The target is the bacterial addiction module toxin RelE.

Target sequence: MLDIEYTTQFKKDLKRALRRQKSLKKIQDIMEKIANEESLEKKLLDHPLTGEWRGFRELHIEPDWLLIYEITSNNKTVIFTRTGTHSDLF

Starting minibinder sequence: SKAGLSKKKKKIDAKNGPKFYKEMLKQIKESIKAFKKAYKEGNLKEMARLIQLARNYVKFYEVVDVDVTLLKKVLAIFKATYKASQ

Structure prediction before any mutation:
């Protein structure tokens, strides 16, 4: 099981999502699977990012609810980096 | 609901605070059940996994401003039991 870390911006992003009535359980279940190194459902469209986001991964909790994270090079930590809509993040 | 949150904290989490605390309690209960089973079976690997899971729960619920006092107490008991089992 990976240790979990959060960026300062992720903490703000998560609180914003929760104020918009997004499901805490839904994101928590996905984050737990990532930390357990479990397979993710294909519908989440988990994929690597490129360009300035090289080294990060993105998935879709919902069609317009994104989660951006990275796993450290030592494979001991997952850093949850951003979450929100496409408009929030891009 | 009449949560015991401060007025300032209530503005931040008023709609969600009691719901998040209830979910944390459910996860604590599930973790205690699983830890007791692992302890009875001598499954040190599962005990260690459940300790790491509880640590991650503390970090998560702190982000969303839930009172983690009970969770930290449970984590301390798991750590002490694990240490005594080695």
């Amino acid at each position: 099981m990976l240790d979990i870390e959060y960026t300062t911006q992720f903490k703000k992003d998560l609180k914003r999502a929760l104020r918009r009535q997004k499901s805490l359980k839904k994101i928590q279940d996905i984050m737990e699977k990532i930390a357990n190194e479990e397979s993710l459902e294909k519908k989440l469209l988990d994929h690597p990012l490129t360009g300035e986001w090289r080294g990060f991964r993105e998935l879709h909790i919902e069609p317009d609810w994104l989660l951006i994270y990275e796993i450290t090079s030592n494979n001991k930590t997952v850093i949850f980096t951003r979450t929100g809509t496409h408009s929030d993040l891009f | 609901s009449k949560a015991g949150l401060s007025k300032k904290k209530k503005k931040i989490d008023a709609k969600n605070g009691p719901k998040f605390y209830k979910e944390m309690l459910k996860q604590i209960k599930e973790s205690i059940k699983a830890f007791k089973k692992a302890y009875k079976e001598g499954n040190l690997k599962e005990m260690a996994r459940l300790i790491q899971l509880a640590r991650n729960y503390v970090k998560f619920y702190e982000v969303v401003d839930v009172d983690v006092t009970l969770l930290k107490k449970v984590l301390a008991i798991f750590k002490a039991t694990y240490k005594a089992s080695q």

All structures and outcomes described here were computed, and none was measured experimentally.

## Trial 1: position 15

Predicted binding after putting arginine in place of the binder's Lys15 was about the same. This lysine, on the first helix, had only grazed the target's Gln21, and arginine found no lasting partner, so little was at stake. The starting design remained the incumbent.

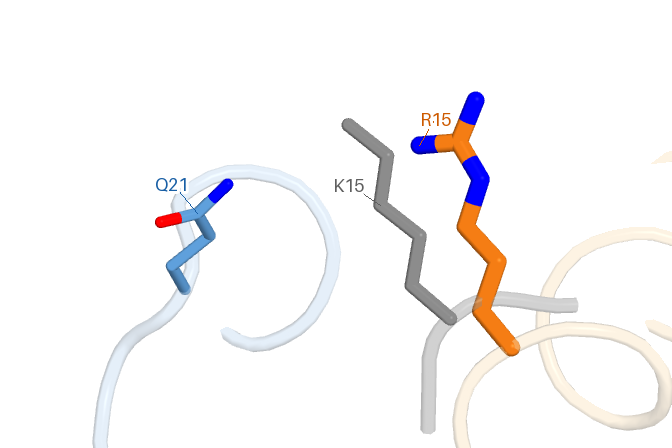
Arginine in place of binder Lys15 near target Gln21, with the old side chain gray, the new one orange and the target's residues blue. Each close-up shows one of several predicted models, with close polar atoms joined by dashes; the discussion ignores those that don't recur across predictions.

## Trial 2: positions 12 and 65

Where valine stood in place of Ile12 and alanine in place of Asp65, the binder's predicted affinity was roughly preserved. Neither residue at position 12 engaged the target steadily. Alanine gave up the binder loop's salt bridge to target Lys15, while binder Gln52 settled against target Asp3. The bridge appeared dispensable, and neither substitution was kept.

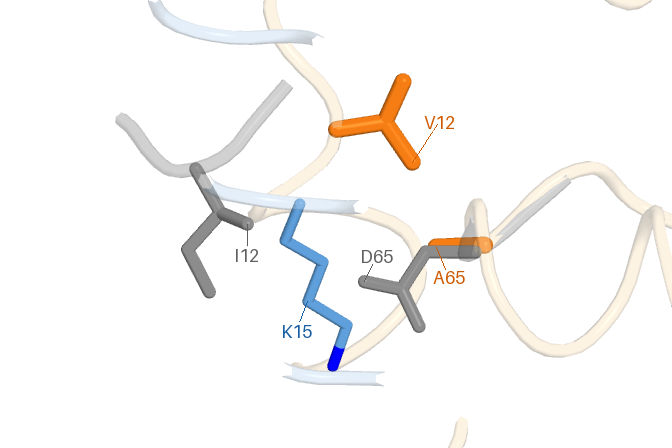
Alanine in place of Asp65 and valine in place of Ile12, with target Lys15.

## Trial 3: position 56

Tyrosine in place of Asn56 pushed predicted binding downward. From the binder's second helix, asparagine had hydrogen-bonded to the target backbone at Leu2 and Ile4. Tyrosine instead lay against target Met1, Ile4, Gln28, Met31 and Glu32 and bonded to the Gln28 backbone, while binder Lys59 lost its salt bridge to target Asp3. Broader contact apparently could not replace a small amide pairing with the edge of a strand. Asn56 stayed.

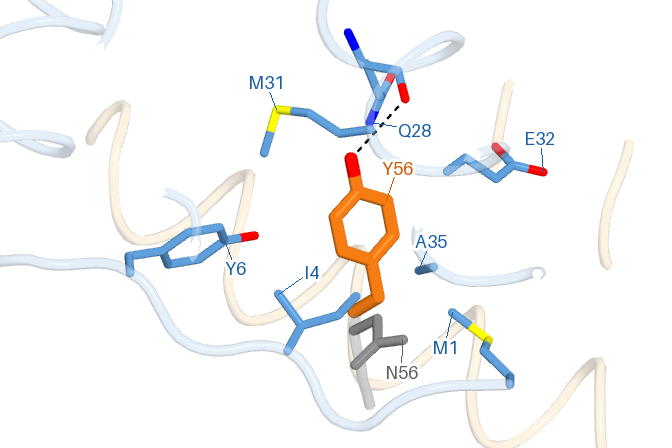
Tyrosine in place of Asn56, with target Met1, Ile4, Gln28, Met31 and Glu32.

## Trial 4: position 63

As for tryptophan in place of Val63, the binder was predicted to bind far worse. Valine, on the second helix, had nestled against the target's Tyr6 and Lys11. The variant could not be placed reliably, so crowding by the large indole is only an inference. The incumbent stood.

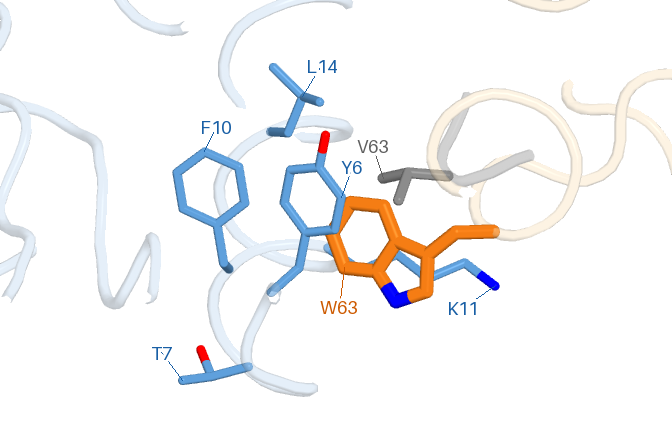
Tryptophan in place of Val63, with target Tyr6, Phe10, Lys11 and Leu14.

## Trial 5: position 63

With aspartate in place of Val63, the modelled complex seemed far more loosely bound. Again no trustworthy arrangement emerged. Aspartate is close to valine in size, which suggests that the patch formed by target Tyr6 and Lys11 needs a nonpolar partner despite the lysine's charge. Valine was retained.

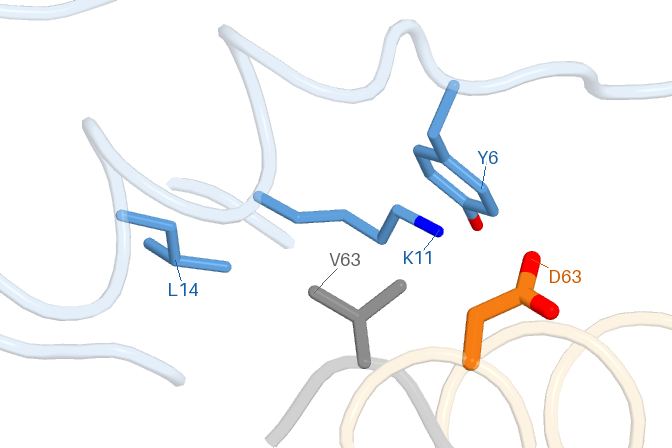
Aspartate in place of Val63, with target Tyr6, Lys11 and Leu14.

## Trial 6: position 52

For methionine in place of Gln52, the prediction was essentially no change in affinity. This second-helix position kept its contact with target Met1 but lost its hydrogen bond to target Asp3. The binder's Arg55 formed a salt bridge with that aspartate, perhaps compensating. The incumbent was unchanged.

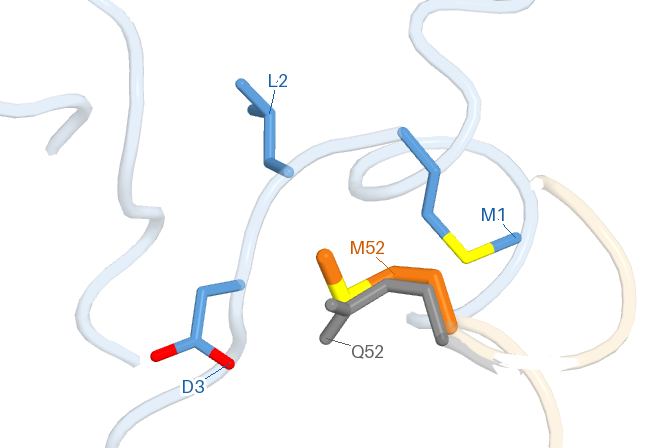
Methionine in place of Gln52, with target Met1, Leu2 and Asp3.

## Trial 7: position 65

Computed binding after putting asparagine in place of Asp65 was about the same. Removing the charge reduced the salt bridge with target Lys15 to a glancing contact. As in the alanine variant, the ion pair seemed to matter little, which is common where water competes for both charges. Asp65 stayed.

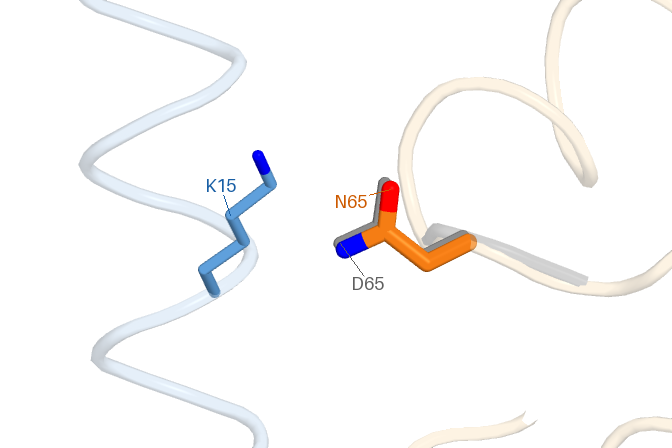
Asparagine in place of Asp65, with target Lys15.

## Trial 8: positions 59 and 60

Where methionine went in place of Lys59 and tryptophan in place of Phe60, predicted affinity fell. Lysine had made salt bridges to target Asp3 and Glu5 and a hydrogen bond to the Ile4 backbone; methionine instead leaned on target Tyr6, Lys11 and Leu14. Tryptophan kept phenylalanine's contacts with target Leu24, Gln28 and Met31 and added Leu14.

The binder shifted, making new polar contacts along the target's strand, but its Phe20 left target Leu18 and Leu24 and its Gln27 lost a hydrogen bond to target Gln28. Lost charge, added bulk or both could have been responsible, and the pair was dropped.

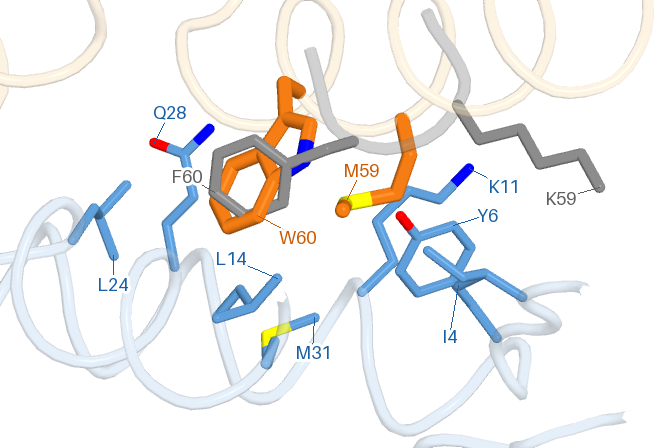
Methionine in place of Lys59 and tryptophan in place of Phe60, with target Ile4, Tyr6, Lys11, Leu14, Leu24, Gln28 and Met31.

## Trial 9: positions 60 and 61

Asparagine in place of Phe60, together with leucine in place of Tyr61, drove predicted binding sharply downward. No dependable pose was obtained. The substitutions removed both the ring resting on target Leu24, Gln28 and Met31 and the hydroxyl bonded to Gln28. Lost hydrophobic packing is a plausible cause, though the two effects could not be separated. Neither was kept.

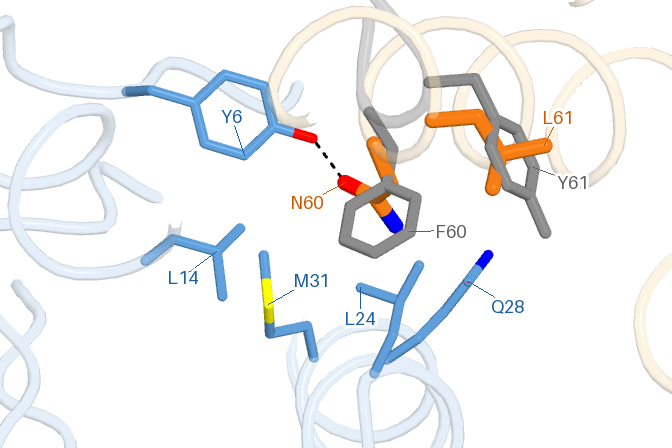
Asparagine in place of Phe60 and leucine in place of Tyr61, with target Leu24, Gln28 and Met31.

## Trial 10: position 52

As for threonine in place of Gln52, the binder ended up with better predicted binding. Threonine sat against target Met1 and Asp3 without glutamine's hydrogen bond. Binder Asn56 also met Asp3, and binder Arg55 replaced Lys59 as that residue's salt-bridge partner. The Arg55 bridge had appeared with methionine to no benefit, so the fit of a short, branched side chain seems the likelier explanation. This variant became the incumbent.

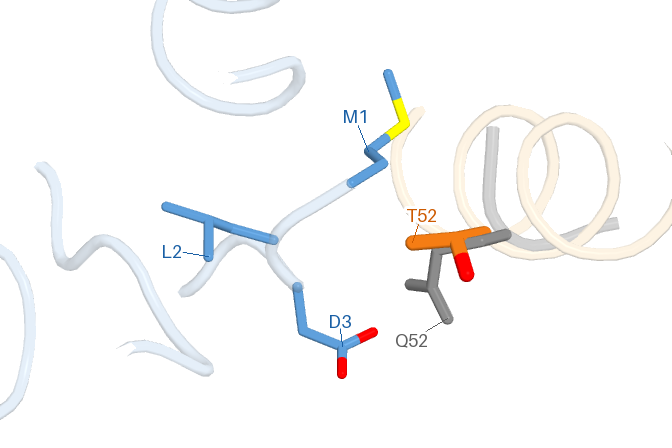
Threonine in place of Gln52, with target Met1, Leu2 and Asp3.

## Trial 11: position 27

With threonine in place of Gln27, the modelled complex seemed more loosely bound. Glutamine had reached from the first helix to hydrogen-bond with target Gln28, which threonine, probably too short, only brushed. New contacts elsewhere, including a hydrogen bond from binder Arg49 to target Asn36, did not make up the difference. Gln27 was retained.

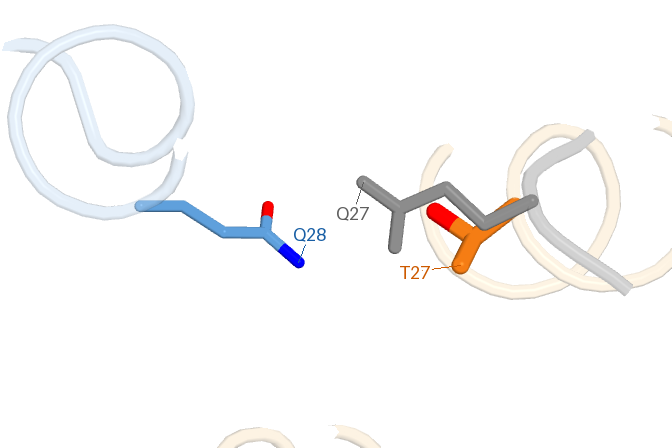
Threonine in place of Gln27, with target Gln28.

## Trial 12: positions 27 and 65

For tyrosine in place of Gln27 and glutamine in place of Asp65, the predicted outcome was a large loss of affinity. The hydrogen bond to target Gln28 and the salt bridge to target Lys15 both disappeared, and binder Val64 traded target Leu14 for Leu24. Earlier tolerance at position 65 casts suspicion on the tyrosine, but it was never tested alone. The incumbent stood.

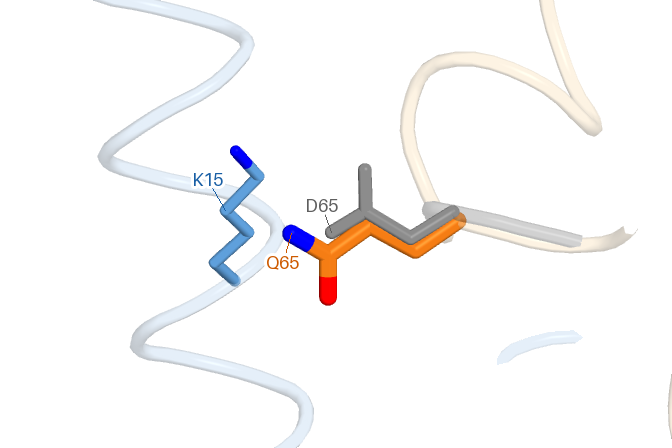
Glutamine in place of Asp65, with target Lys15.

## Trial 13: position 60

Predicted binding after putting tyrosine in place of Phe60 was far weaker. The ring left target Leu24 and Gln28 to lie against Ile4, Met31 and Glu32, hydrogen-bonding to the Glu32 backbone. Binder Gln27 and Tyr61 both lost their bonds to target Gln28, and binder Leu53 parted from target Glu32. Satisfying the added hydroxyl apparently disrupted the surrounding interface, and the substitution was discarded.

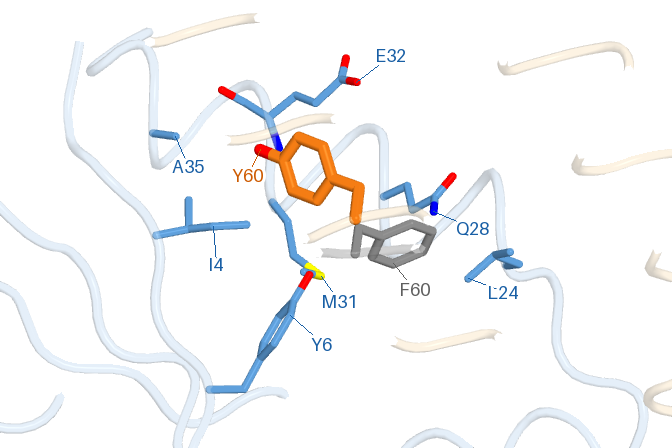
Tyrosine in place of Phe60, with target Ile4, Leu24, Gln28, Met31 and Glu32.

## Trial 14: position 9

Where glutamate was put in place of Lys9, predicted affinity climbed. Lysine, early in the first helix, had had no stable partner, whereas glutamate rested against target Arg19. The new salt bridge to that arginine actually came from binder Asp13, and binder Asn16 regained a hydrogen bond to the target's Leu18 backbone seen in the starting design. Reversing the charge probably let this lysine-rich stretch approach the arginine. Glu9 joined Thr52 in the incumbent.

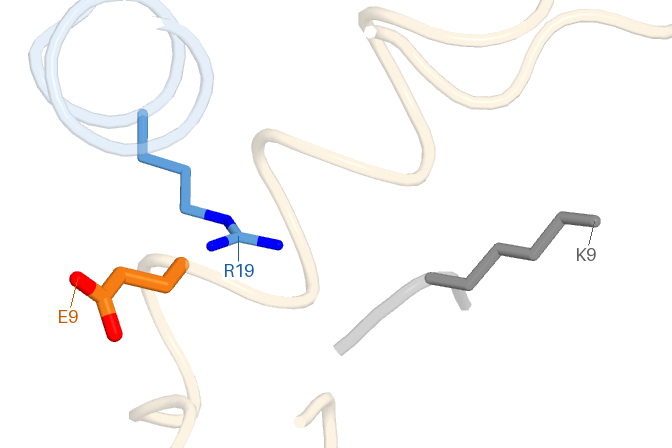
Glutamate in place of Lys9 beside target Arg19, with the old binder laid onto the new pose.

## Trial 15: positions 60 and 63

Leucine in place of Phe60 and isoleucine in place of Val63 together pushed predicted binding upward. Leucine held target Leu24 and Gln28 but let go of Met31, while isoleucine kept valine's partners, target Tyr6 and Lys11. Other contacts lapsed, including binder Val64 with target Leu14 and the bridge from binder Asp65 to target Lys15. The contacts do not explain the gain, and neither substitution can take sole credit. Both were carried forward.

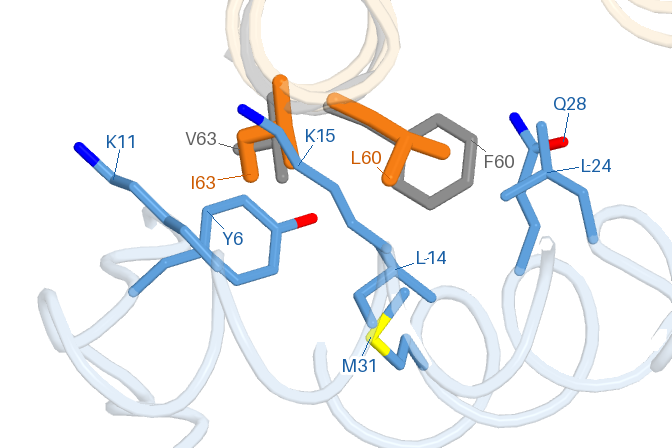
Leucine in place of Phe60 and isoleucine in place of Val63, with target Tyr6, Lys11, Leu24, Gln28 and Met31.

## Trial 16: positions 60 and 61

As for valine in place of Leu60 with leucine in place of Tyr61, the binder was expected to bind far worse. Valine reached target Leu24 but not Gln28. Tyr61 had by now only skimmed those two residues, and its replacement skimmed Leu24 alone. Farther off, binder Leu5 and Glu9 lost target Arg19, and binder Ile12 lost target Gln21. The smaller pair may have underfilled the central interface, and it was not adopted.

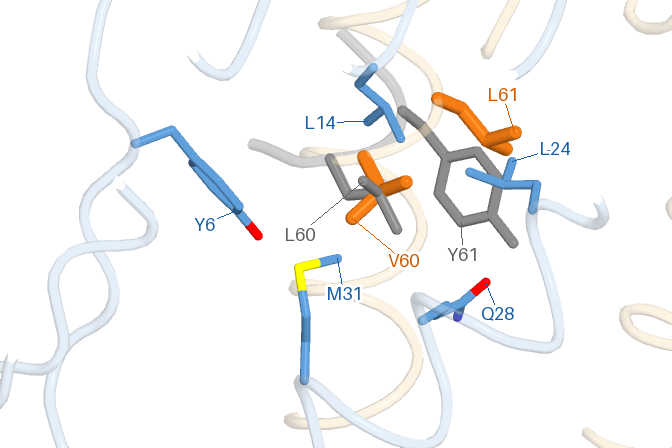
Valine in place of Leu60 and leucine in place of Tyr61, with target Leu24, Gln28 and Met31.

## Trial 17: positions 56 and 61

With aspartate in place of Asn56 and arginine in place of Tyr61, the computed complex seemed much more loosely bound. Aspartate still touched target Ile4 but lost the backbone hydrogen bonds to Leu2 and Ile4, and binder Thr52 came away from target Asp3. Arginine gained a hydrogen bond to target Gln28. Aspartate lacks asparagine's hydrogen-bond donor, which offers a likely reason, although arginine may have contributed. The incumbent remained.

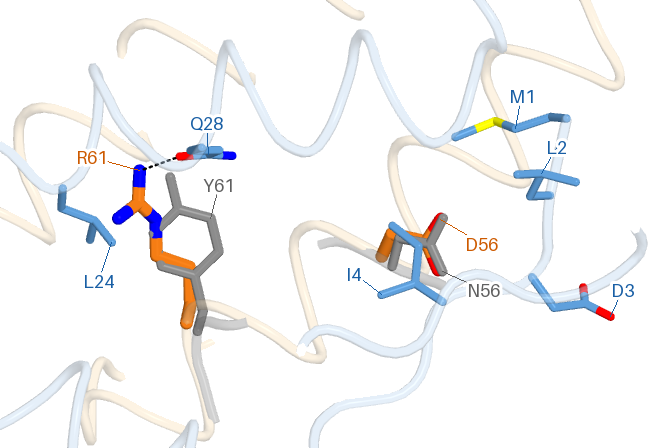
Aspartate in place of Asn56 and arginine in place of Tyr61, with target Leu2, Asp3, Ile4 and Gln28.

## Trial 18: positions 2 and 53

For asparagine in place of Lys2 and phenylalanine in place of Leu53, the prediction was a loss of affinity. Binder position 2, in a loop, stayed free of steady target contact, and phenylalanine shared leucine's partners, target Met1 and Glu32. Binder Asp65 even recovered its bridge to target Lys15, so the contacts leave the loss unexplained. Neither substitution was kept.

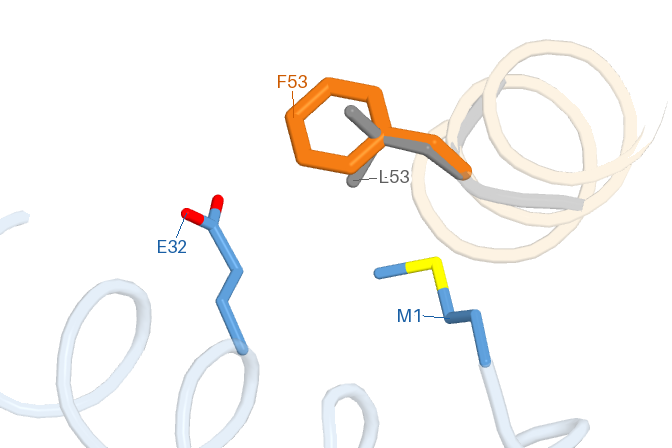
Phenylalanine in place of Leu53, with target Met1 and Glu32.

## The best design

The incumbent from trial 15 finished best, with predicted binding far better than that of the start. It carried glutamate in place of Lys9, threonine in place of Gln52, leucine in place of Phe60 and isoleucine in place of Val63.

Final sequence: SKAGLSKKEKKIDAKNGPKFYKEMLKQIKESIKAFKKAYKEGNLKEMARLITLARNYVKLYEIVDVDVTLLKKVLAIFKATYKASQ

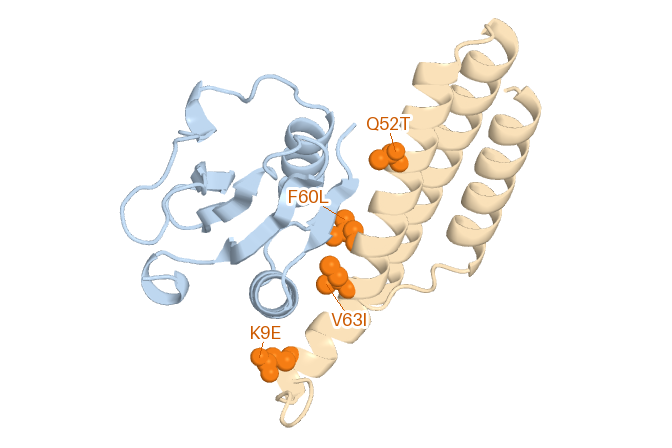
The whole final complex, with the target pale blue, the binder pale orange and the side chains that differ from the start as orange spheres.

## What RelE wants from a binder

Along the target's N-terminal strand, the predictions favored compact binder side chains: asparagine at 56 to hydrogen-bond with the backbone, and threonine at 52 against target Met1 and Asp3. Next to these they favored medium-sized aliphatic residues, with leucine at 60 on target Leu24 and Gln28 and isoleucine at 63 on target Tyr6 and Lys11, a benefit seen only as a pair. On the binder's first helix, they favored glutamine at 27 to reach target Gln28, and an acidic patch of Glu9 and Asp13 facing target Arg19. Binder positions 12, 15 and 65 appeared more forgiving.

The clearest things to avoid in the binder were tyrosine at 56 or 60, tryptophan or aspartate at 63, and threonine at 27. Paired substitutions argued more tentatively for keeping Leu53, Lys59 and Tyr61. Overall, the predictions favored preserving the hydrogen bonds to the target's strand and Gln28, and filling its nonpolar patches without excess bulk or added polarity.